The target was a DUF2969 domain-containing protein from Lactococcus. Its site combined a helical face, where acidic and hydrophobic side chains lay close together, with neighboring strands and loops. The binder was an antibody Fv. All structures and binding effects described here were inferred by computation, and none was measured.

Target sequence: MSKKKDTELEIIDTADGAVIKSGKKTIAEIKEKSGNFVIVFSGKEIATVTSFEAALEEAIMAYNLSI

Starting design: VH: QVQLVQSGAEVKKPGSSVKVSCKASGGTFSNTFLHWVRQAPGQGLEWMGIIYPGFGMPYYNQRFKGRVTITADESTSTAYMELSSLRSEDTAVYYCARRASYSVPSYPLDVWGQGTLVTVSS VL: DIVMTQTPLSLSVTPGQPASISCRSSQSLRASKDSSALHWYLQKPGQSPQLLIYEASNRESGVPDRFSGSGSGTDFTLKISRVEAEDVGVYYCMQTKHLPPTFGQGTKLEIK

Predicted complex (target, then binder):
């Protein structure tokens, strides 16, 4: 009843990829490495994928499971 | 079975803004990425940006230098693209598009809106 | 940005004859050993683009089998085994490996 929108996230470019943030908190990092994308969640590399949208999907999936 | 229906054509003056809508039906909205692509008359296709509606999470092509804003309204299953500080070279058909399948590592845009012509003239 | 170069830019074909369109990327689009993040679209006159081929060689549902795609890495080809009148339009390749996604300039197919 109380929630209309749980979390807004932002994607911020970095020198080697992007970060996903909730406010000032970094949720996940995406690092481009050798034409692939490495996803870091909670300080741990959780996946390597072959496209940026797939990297976002992995990060979103990991975030959804953590909350 | 997913369909994307866009708002109607617009005529705008230089320096103004335009906001194009894209309503999704026949499928999920919040947990799928939605893209915006434009095409100037007689020209090719240019990718503008993407949003994940469930988290209000847009990402933009740097070529638009912060002139583009992509938003979504989950309650109406509608995405919006706003382009500000319009110039004559912004005259184009603006498309929203999404992929229907997430089993492919890359994401082909296989569902497209009908397009919205935006004409920028003085 | 990844530059996608299509050749030819324009193609005039007698009905029933084959057609071939080339797309080359400035960087490798290899997604896995068996796939590349390269897709082909047809935009018929007055219509939105429609997906023909995804991941270089996979035909989208409902696309006639006279369309086929091949290639990997940086060099890709779309072939139409027998051109029909309904195939008229502009063909685009698109890469989704690198941000931003980019399209080729297009190849206009006309009937001779």

Binder residues carry the label VH or VL, and residues without one belong to the target. Numbering is sequential along each chain and follows no antibody scheme.

In the starting model, VH F33 and VH Y52 lay against the target helix bearing E53, L56, E57 and I60. VH F55, VH M57 and VH Y59 extended the interface toward L9, I11 and D13. CDR-H3 met S51, E53 and E57, while VL reached E32, G35, T50 and F52. Each step mutated the best design so far, called the reference, and was compared with it.

## Step 1: VH P105->Y

VH P105->Y, in CDR-H3, left predicted binding about the same. The proline's backbone had hydrogen-bonded to target S51, whereas the tyrosine rested against T50, and VH M57 picked up a contact with E10. The exchange appeared to be an even one, and the starting design remained the reference.

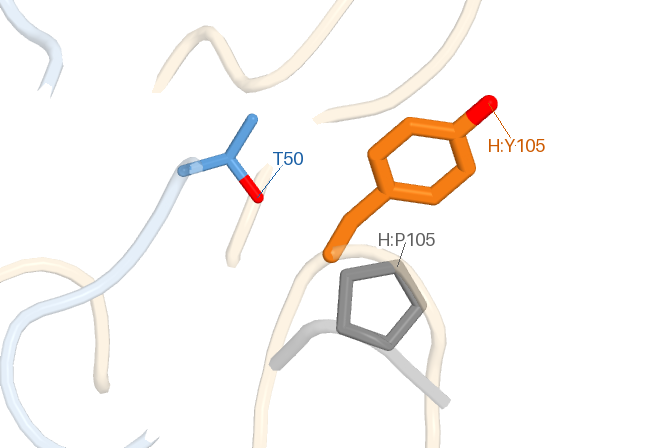
VH P105->Y beside target T50, with the old side chain in gray, the new one in orange and target residues in blue. Here and below, any dashes link polar atoms that lie close in one sampled model; the discussion ignores those that don't recur across predictions.

## Step 2: VH F55->G

VH F55->G gave a large predicted loss. This CDR-H2 phenylalanine had lain against target L9, I60, Y63 and N64, with a main-chain hydrogen bond to L9. The variant could not be placed reliably on the target. Glycine can still make backbone hydrogen bonds, so the missing ring, perhaps with added loop flexibility, was the likelier cause.

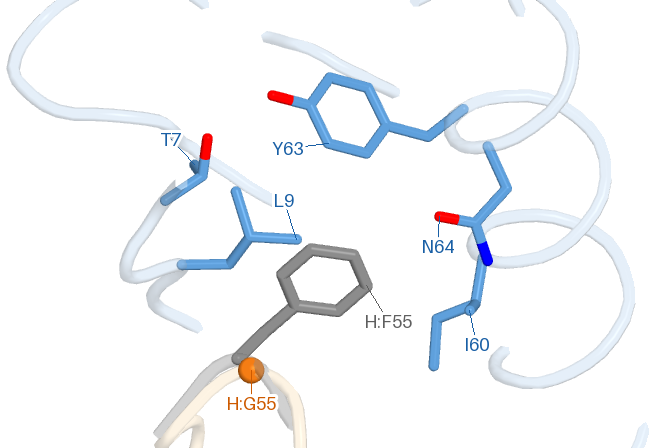
VH F55->G laid onto the reference pose, with target T7, L9, I60, Y63 and N64.

## Step 3: VH M57->G

VH M57->G, also in CDR-H2, was strongly disfavored by the calculation. Methionine had spanned target L9, I11 and I60, its flexible, nonpolar chain linking the strand region to the helix. No dependable model of the new complex emerged, but glycine presumably left that hydrophobic patch uncovered.

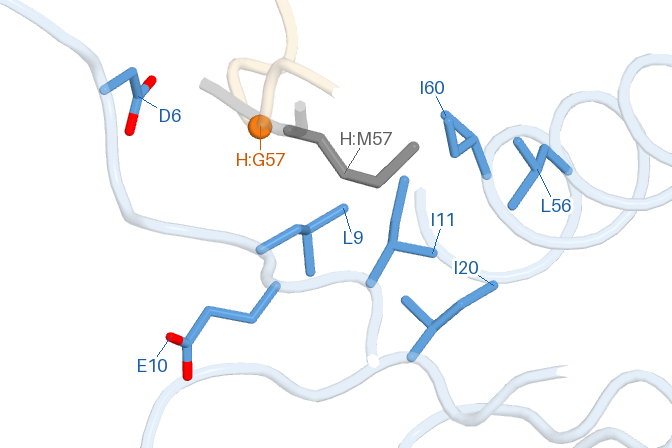
VH M57->G among target residues including L9, I11, L56 and I60.

## Step 4: VH F33->Q

A large predicted loss followed VH F33->Q in CDR-H1. The ring had covered E53, L56, E57 and I60 along the target helix, and the variant's binding position was uncertain. Even glutamates have nonpolar stems, so this surface probably suited a broad ring better than a flexible polar amide.

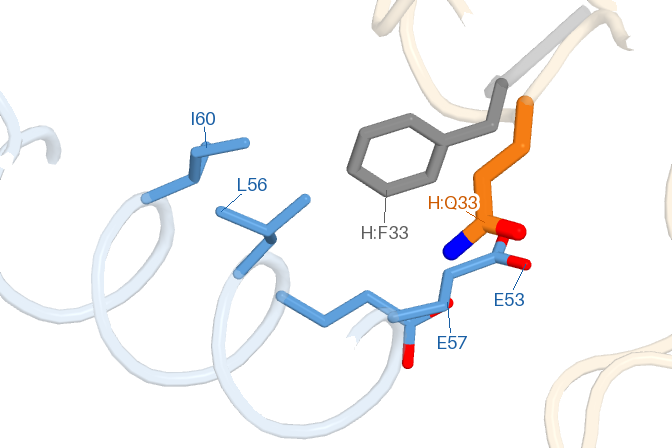
VH F33->Q superimposed on the reference pose, with target E53, L56, E57 and I60.

## Step 5: VH Y52->K

The calculation strongly disfavored VH Y52->K. This CDR-H2 tyrosine had leaned on target I60, and the lysine variant gave no trustworthy arrangement to compare with it. A positive charge might look attractive near an acidic helix, but the immediate partner here was hydrophobic, and lysine likely replaced the ring's flat face poorly.

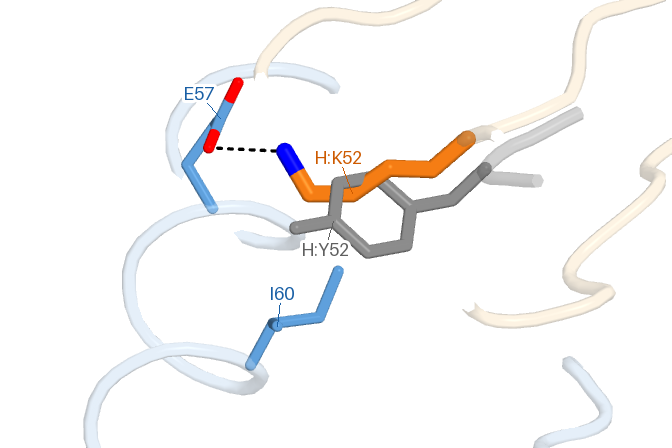
VH Y52->K with target E57 and I60.

## Step 6: VH Y52->V

VH Y52->V produced a large predicted loss, again without a reliable bound model. Valine kept the position hydrophobic, but it is short and branched and may not have reached target I60 as tyrosine had. Taken with the lysine result, this suggested that size and shape mattered as well as nonpolar character.

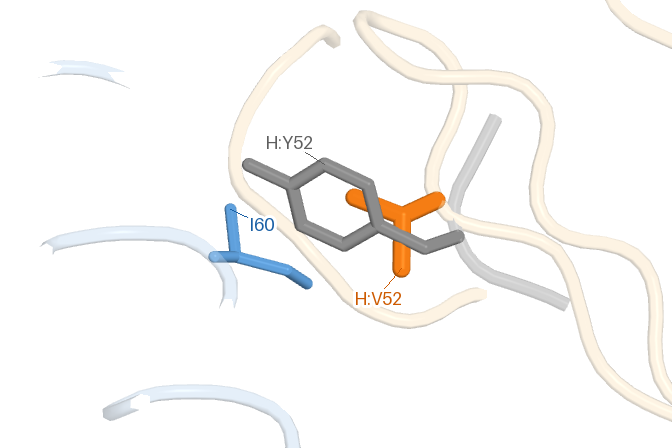
VH Y52->V beside target I60.

## Step 7: VH H35->G

With VH H35->G in CDR-H1, predicted binding fell sharply. The histidine had only grazed target E53, and the variant's placement was unresolved, so direct contacts did not explain the size of the effect. This position commonly lies near the junction of VH and VL, and its side chain may have supported the surrounding loops.

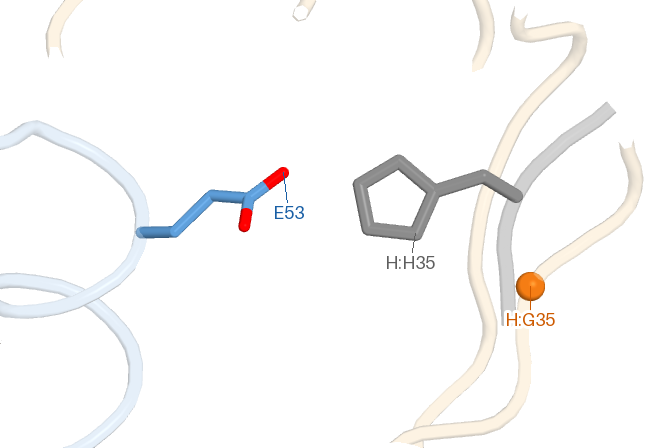
VH H35->G near target E53.

## Step 8: VH Y59->M / VH R99->N

The pair VH Y59->M / VH R99->N was heavily disfavored by the calculation. In CDR-H2, the tyrosine had contacted target I11 and D13 and hydrogen-bonded to the latter. In CDR-H3, the arginine had formed a salt bridge with E57. Methionine lacks the hydroxyl and asparagine the charge, but with both changed and no credible pose, the loss could not be assigned to either.

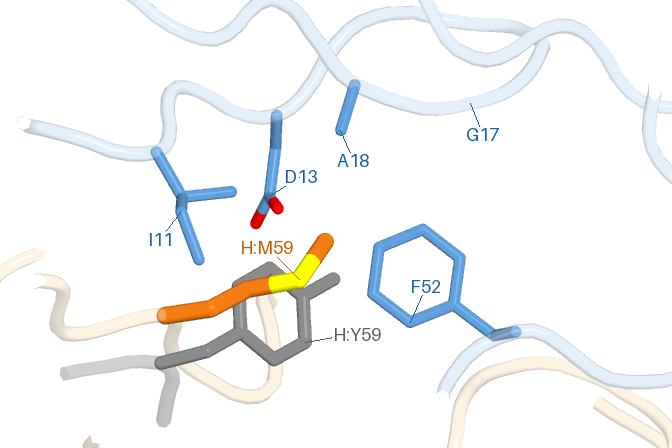
VH Y59->M with target residues including I11, D13 and F52.

## Step 9: VH F55->Y

VH F55->Y brought a predicted gain. Tyrosine kept the ring's contacts with target L9, I60, Y63 and N64, along with the main-chain bond to L9. It added a hydrogen bond to N64 and packing against T7, while VH M57 reached E10.

Glycine had removed the ring at this position, whereas tyrosine preserved it and supplied a hydroxyl, which plausibly suited the polar rim of the patch. This variant became the reference.

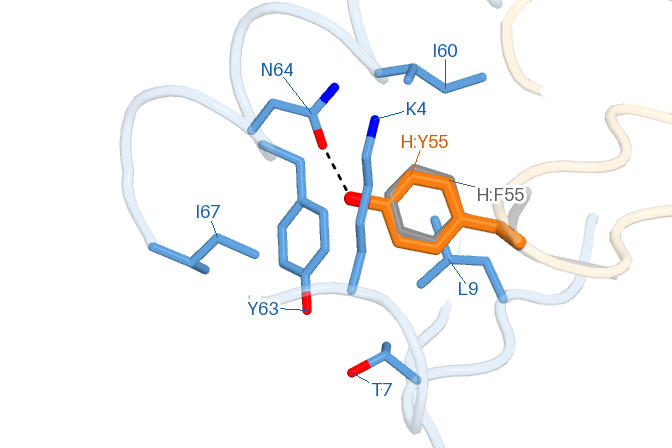
VH F55->Y among target residues including T7, L9, I60, Y63 and N64.

## Step 10: VH M57->G / VH R99->E

Combining VH M57->G / VH R99->E caused a large predicted loss and left the complex poorly defined. The methionine had covered target L9, E10, I11 and I60, and the arginine had paired with E57. A glutamate facing E57 could be repelled, but the glycine mutation alone had already been very costly in step 3, so this step said little about the charge reversal.

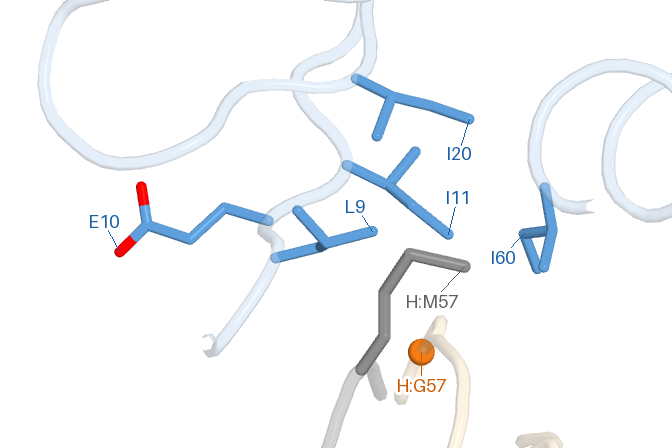
VH M57->G overlaid on the reference pose, with target L9, E10, I11, I20 and I60.

## Step 11: VH P58->K / VL T96->S

The calculation favored VH P58->K / VL T96->S. Both before and after, the CDR-H2 position only brushed target I11, and the CDR-L3 position only brushed S51. The differences appeared in their neighbors: VH M57 traded its contact with E10 for the hydrophobic L56, and VL H98 gained packing against F37.

Small loop adjustments may have seated those neighbors better, though neither mutation could be credited alone. Both were carried forward in the new reference.

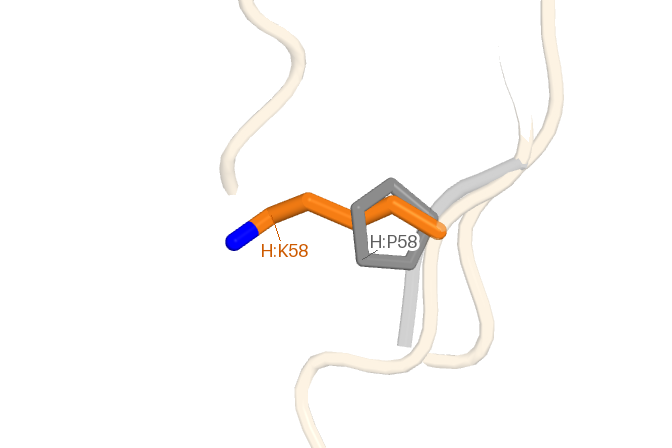
VH P58->K, with no target residue close enough to be drawn.

## Step 12: VH R99->P / VL H98->Q

VH R99->P / VL H98->Q resulted in a predicted loss. Proline gave up the salt bridge to target E57 and made only marginal contact with E53, while VH Y107 lost the packing it had against E57 in the reference. In CDR-L3, glutamine preserved histidine's hydrogen bond to E32 but not its contact with F37. Either mutation, or both, could have been responsible.

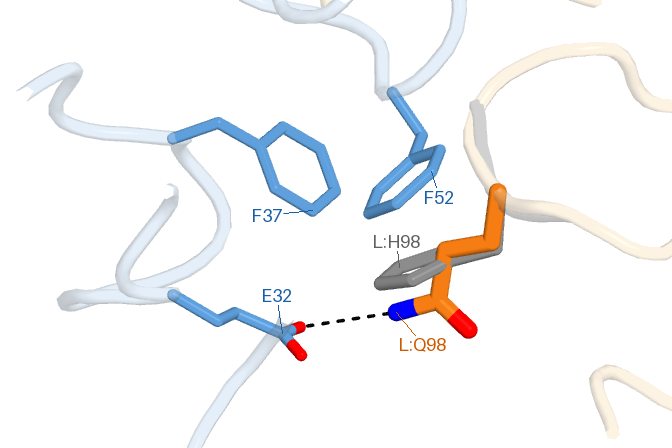
VL H98->Q with target E32, F37 and F52.

## Step 13: VH R99->K

VH R99->K was roughly neutral in the calculation. Lysine scarcely reached target E57, so the salt bridge disappeared. Elsewhere, the VH P105 backbone gained a hydrogen bond to S51 relative to this reference, and VL H98 packed against E32.

That particular bridge therefore seemed dispensable, perhaps because a positive charge remained near the acidic helix or because the other contacts compensated. The reference kept arginine.

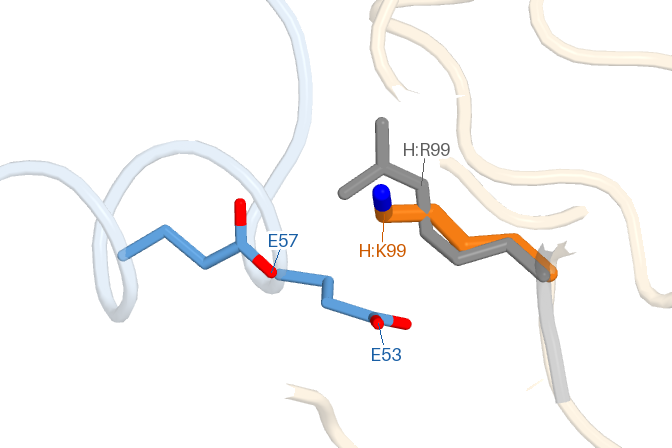
VH R99->K with target E53 and E57.

## Step 14: VH G56->E

Predicted binding hardly moved with VH G56->E in CDR-H2. Glycine had made glancing contact with target L9, and glutamate lay against E8 in the same target loop. Any benefit from the added packing may have been offset by bringing two acidic side chains together. The mutation was not retained.

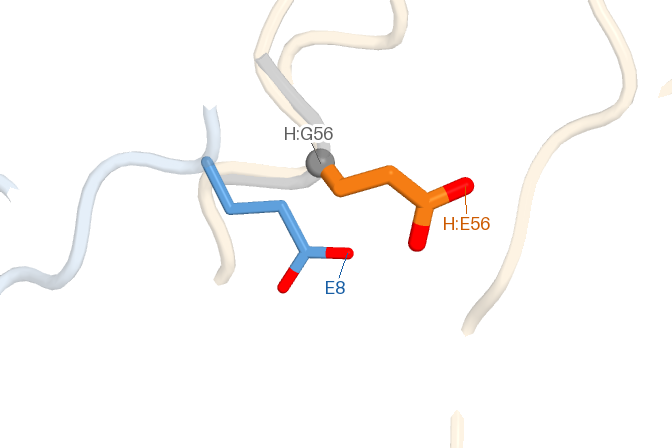
VH G56->E beside target E8.

## Step 15: VL P101->R

VL P101->R, in CDR-L3, was favored by the calculation. Proline had made no consistent contact with the target, whereas arginine formed a salt bridge with E53. VH Y107 stopped packing against E57, but the new charge pair apparently outweighed that cost. A long, positive side chain was a natural match for this acidic part of the helix, and the variant became the reference.

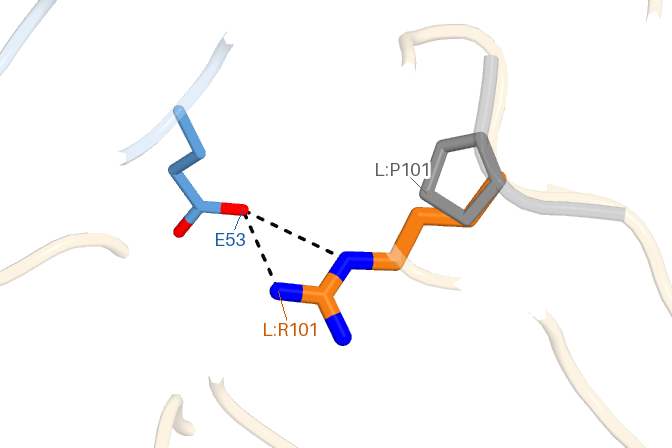
VL P101->R with target E53.

## Step 16: VL S96->Y

VL S96->Y made no appreciable difference to predicted binding. Despite its bulk, tyrosine only skimmed target S51, as serine had. VH Y107 regained packing against E57 and VL A31 against T50, a reminder that extra contacts in a model need not improve its ranking. Serine stayed in the reference.

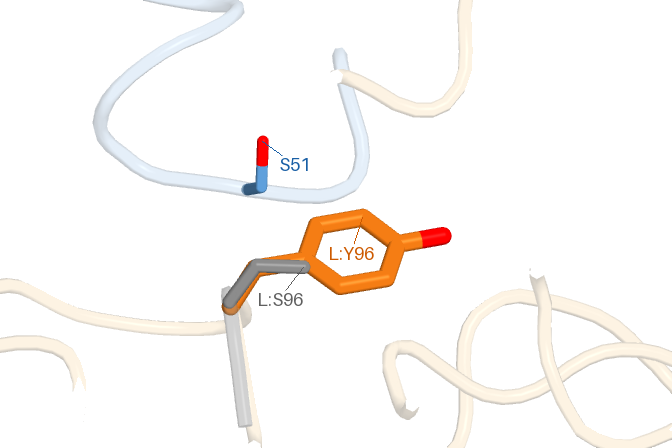
VL S96->Y near target S51.

## Step 17: VH F33->K

VH F33->K led to a predicted loss. In this reference the ring sat on target E53 and L56, while lysine made only slight contact with E57. VH H35 lost a hydrogen bond to E53, VH I50 lost packing against that same residue, and VH Y55 slipped off T7.

New contacts from VH Y52 to L56 and E57, and from VL K97 to T50, did not compensate. As with glutamine, a flexible polar chain seemed unable to replace the ring, even with a charge complementary to the helix.

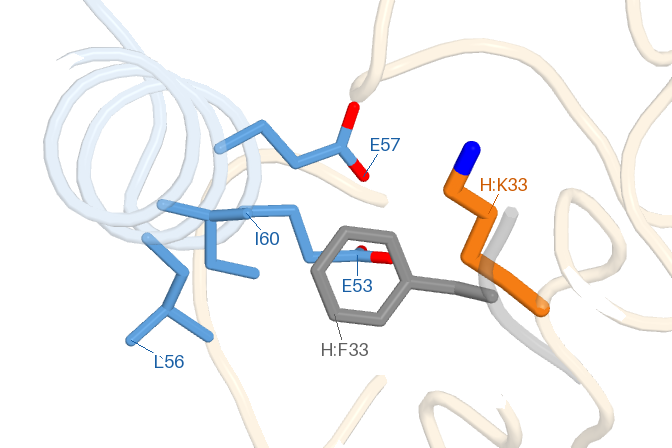
VH F33->K with target E53, L56, E57 and I60.

## Step 18: VH Y52->S

The calculation disfavored VH Y52->S. Serine lost the packing against target I60 and found no stable partner. VH F33 shifted from L56 to E57, and VH Y55 lost both its T7 contact and its main-chain bond to L9, although VH Y59 gained contact with F52. Alongside the lysine and valine results, this suggested that the ring both covered I60 and helped position its neighbors. The reference was unchanged.

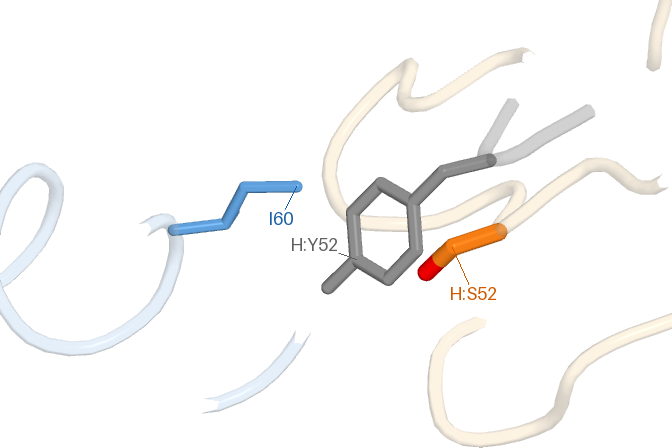
VH Y52->S beside target I60.

## The resulting design and the target's preferences

The best design overall was the one from step 15, carrying VH F55->Y / VH P58->K / VL T96->S / VL P101->R. It showed a large predicted gain over the start, and its interface was modelled with confidence.

Final design: VH: QVQLVQSGAEVKKPGSSVKVSCKASGGTFSNTFLHWVRQAPGQGLEWMGIIYPGYGMKYYNQRFKGRVTITADESTSTAYMELSSLRSEDTAVYYCARRASYSVPSYPLDVWGQGTLVTVSS VL: DIVMTQTPLSLSVTPGQPASISCRSSQSLRASKDSSALHWYLQKPGQSPQLLIYEASNRESGVPDRFSGSGSGTDFTLKISRVEAEDVGVYYCMQSKHLPRTFGQGTKLEIK

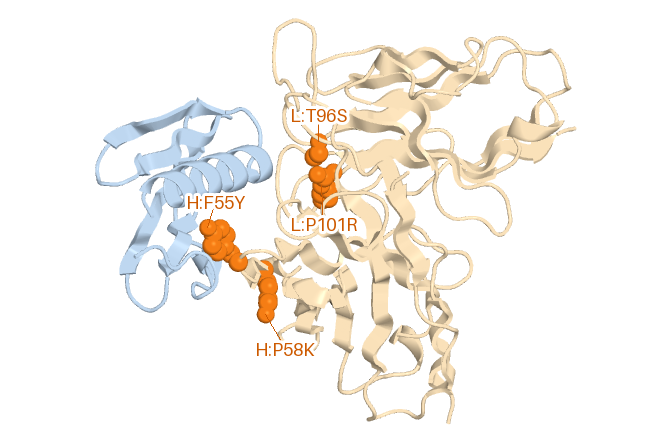
The whole final complex, with the target in pale blue, the binder in pale orange and the side chains that differ from the start as orange spheres.

The predictions favored a core of large side chains over the target's hydrophobic patch: aromatic rings at VH 33 and VH 52 against L56 and I60 respectively, and methionine at VH 57 spanning L9, I11, L56 and I60. At VH 55 they preferred tyrosine, which combined ring packing with a hydrogen bond to N64.

Around that core, they favored polar and positive partners for the target's acidic residues. E53 was met by VL R101 and VH H35, and E57 by VH Y107 and VH R99, where lysine was also tolerated. VH Y59 bonded to D13 and VL H98 to E32, though neither was mutated alone. VL K97 and VL L99 held the region around F52 but were never varied.

The calculations were largely indifferent to the single mutations tried at VH 56, VH 105 and VL 96. They argued against glycine at VH 35, VH 55 or VH 57, and against exchanging the rings at VH 33 or VH 52 for small or flexible polar side chains, even positively charged ones.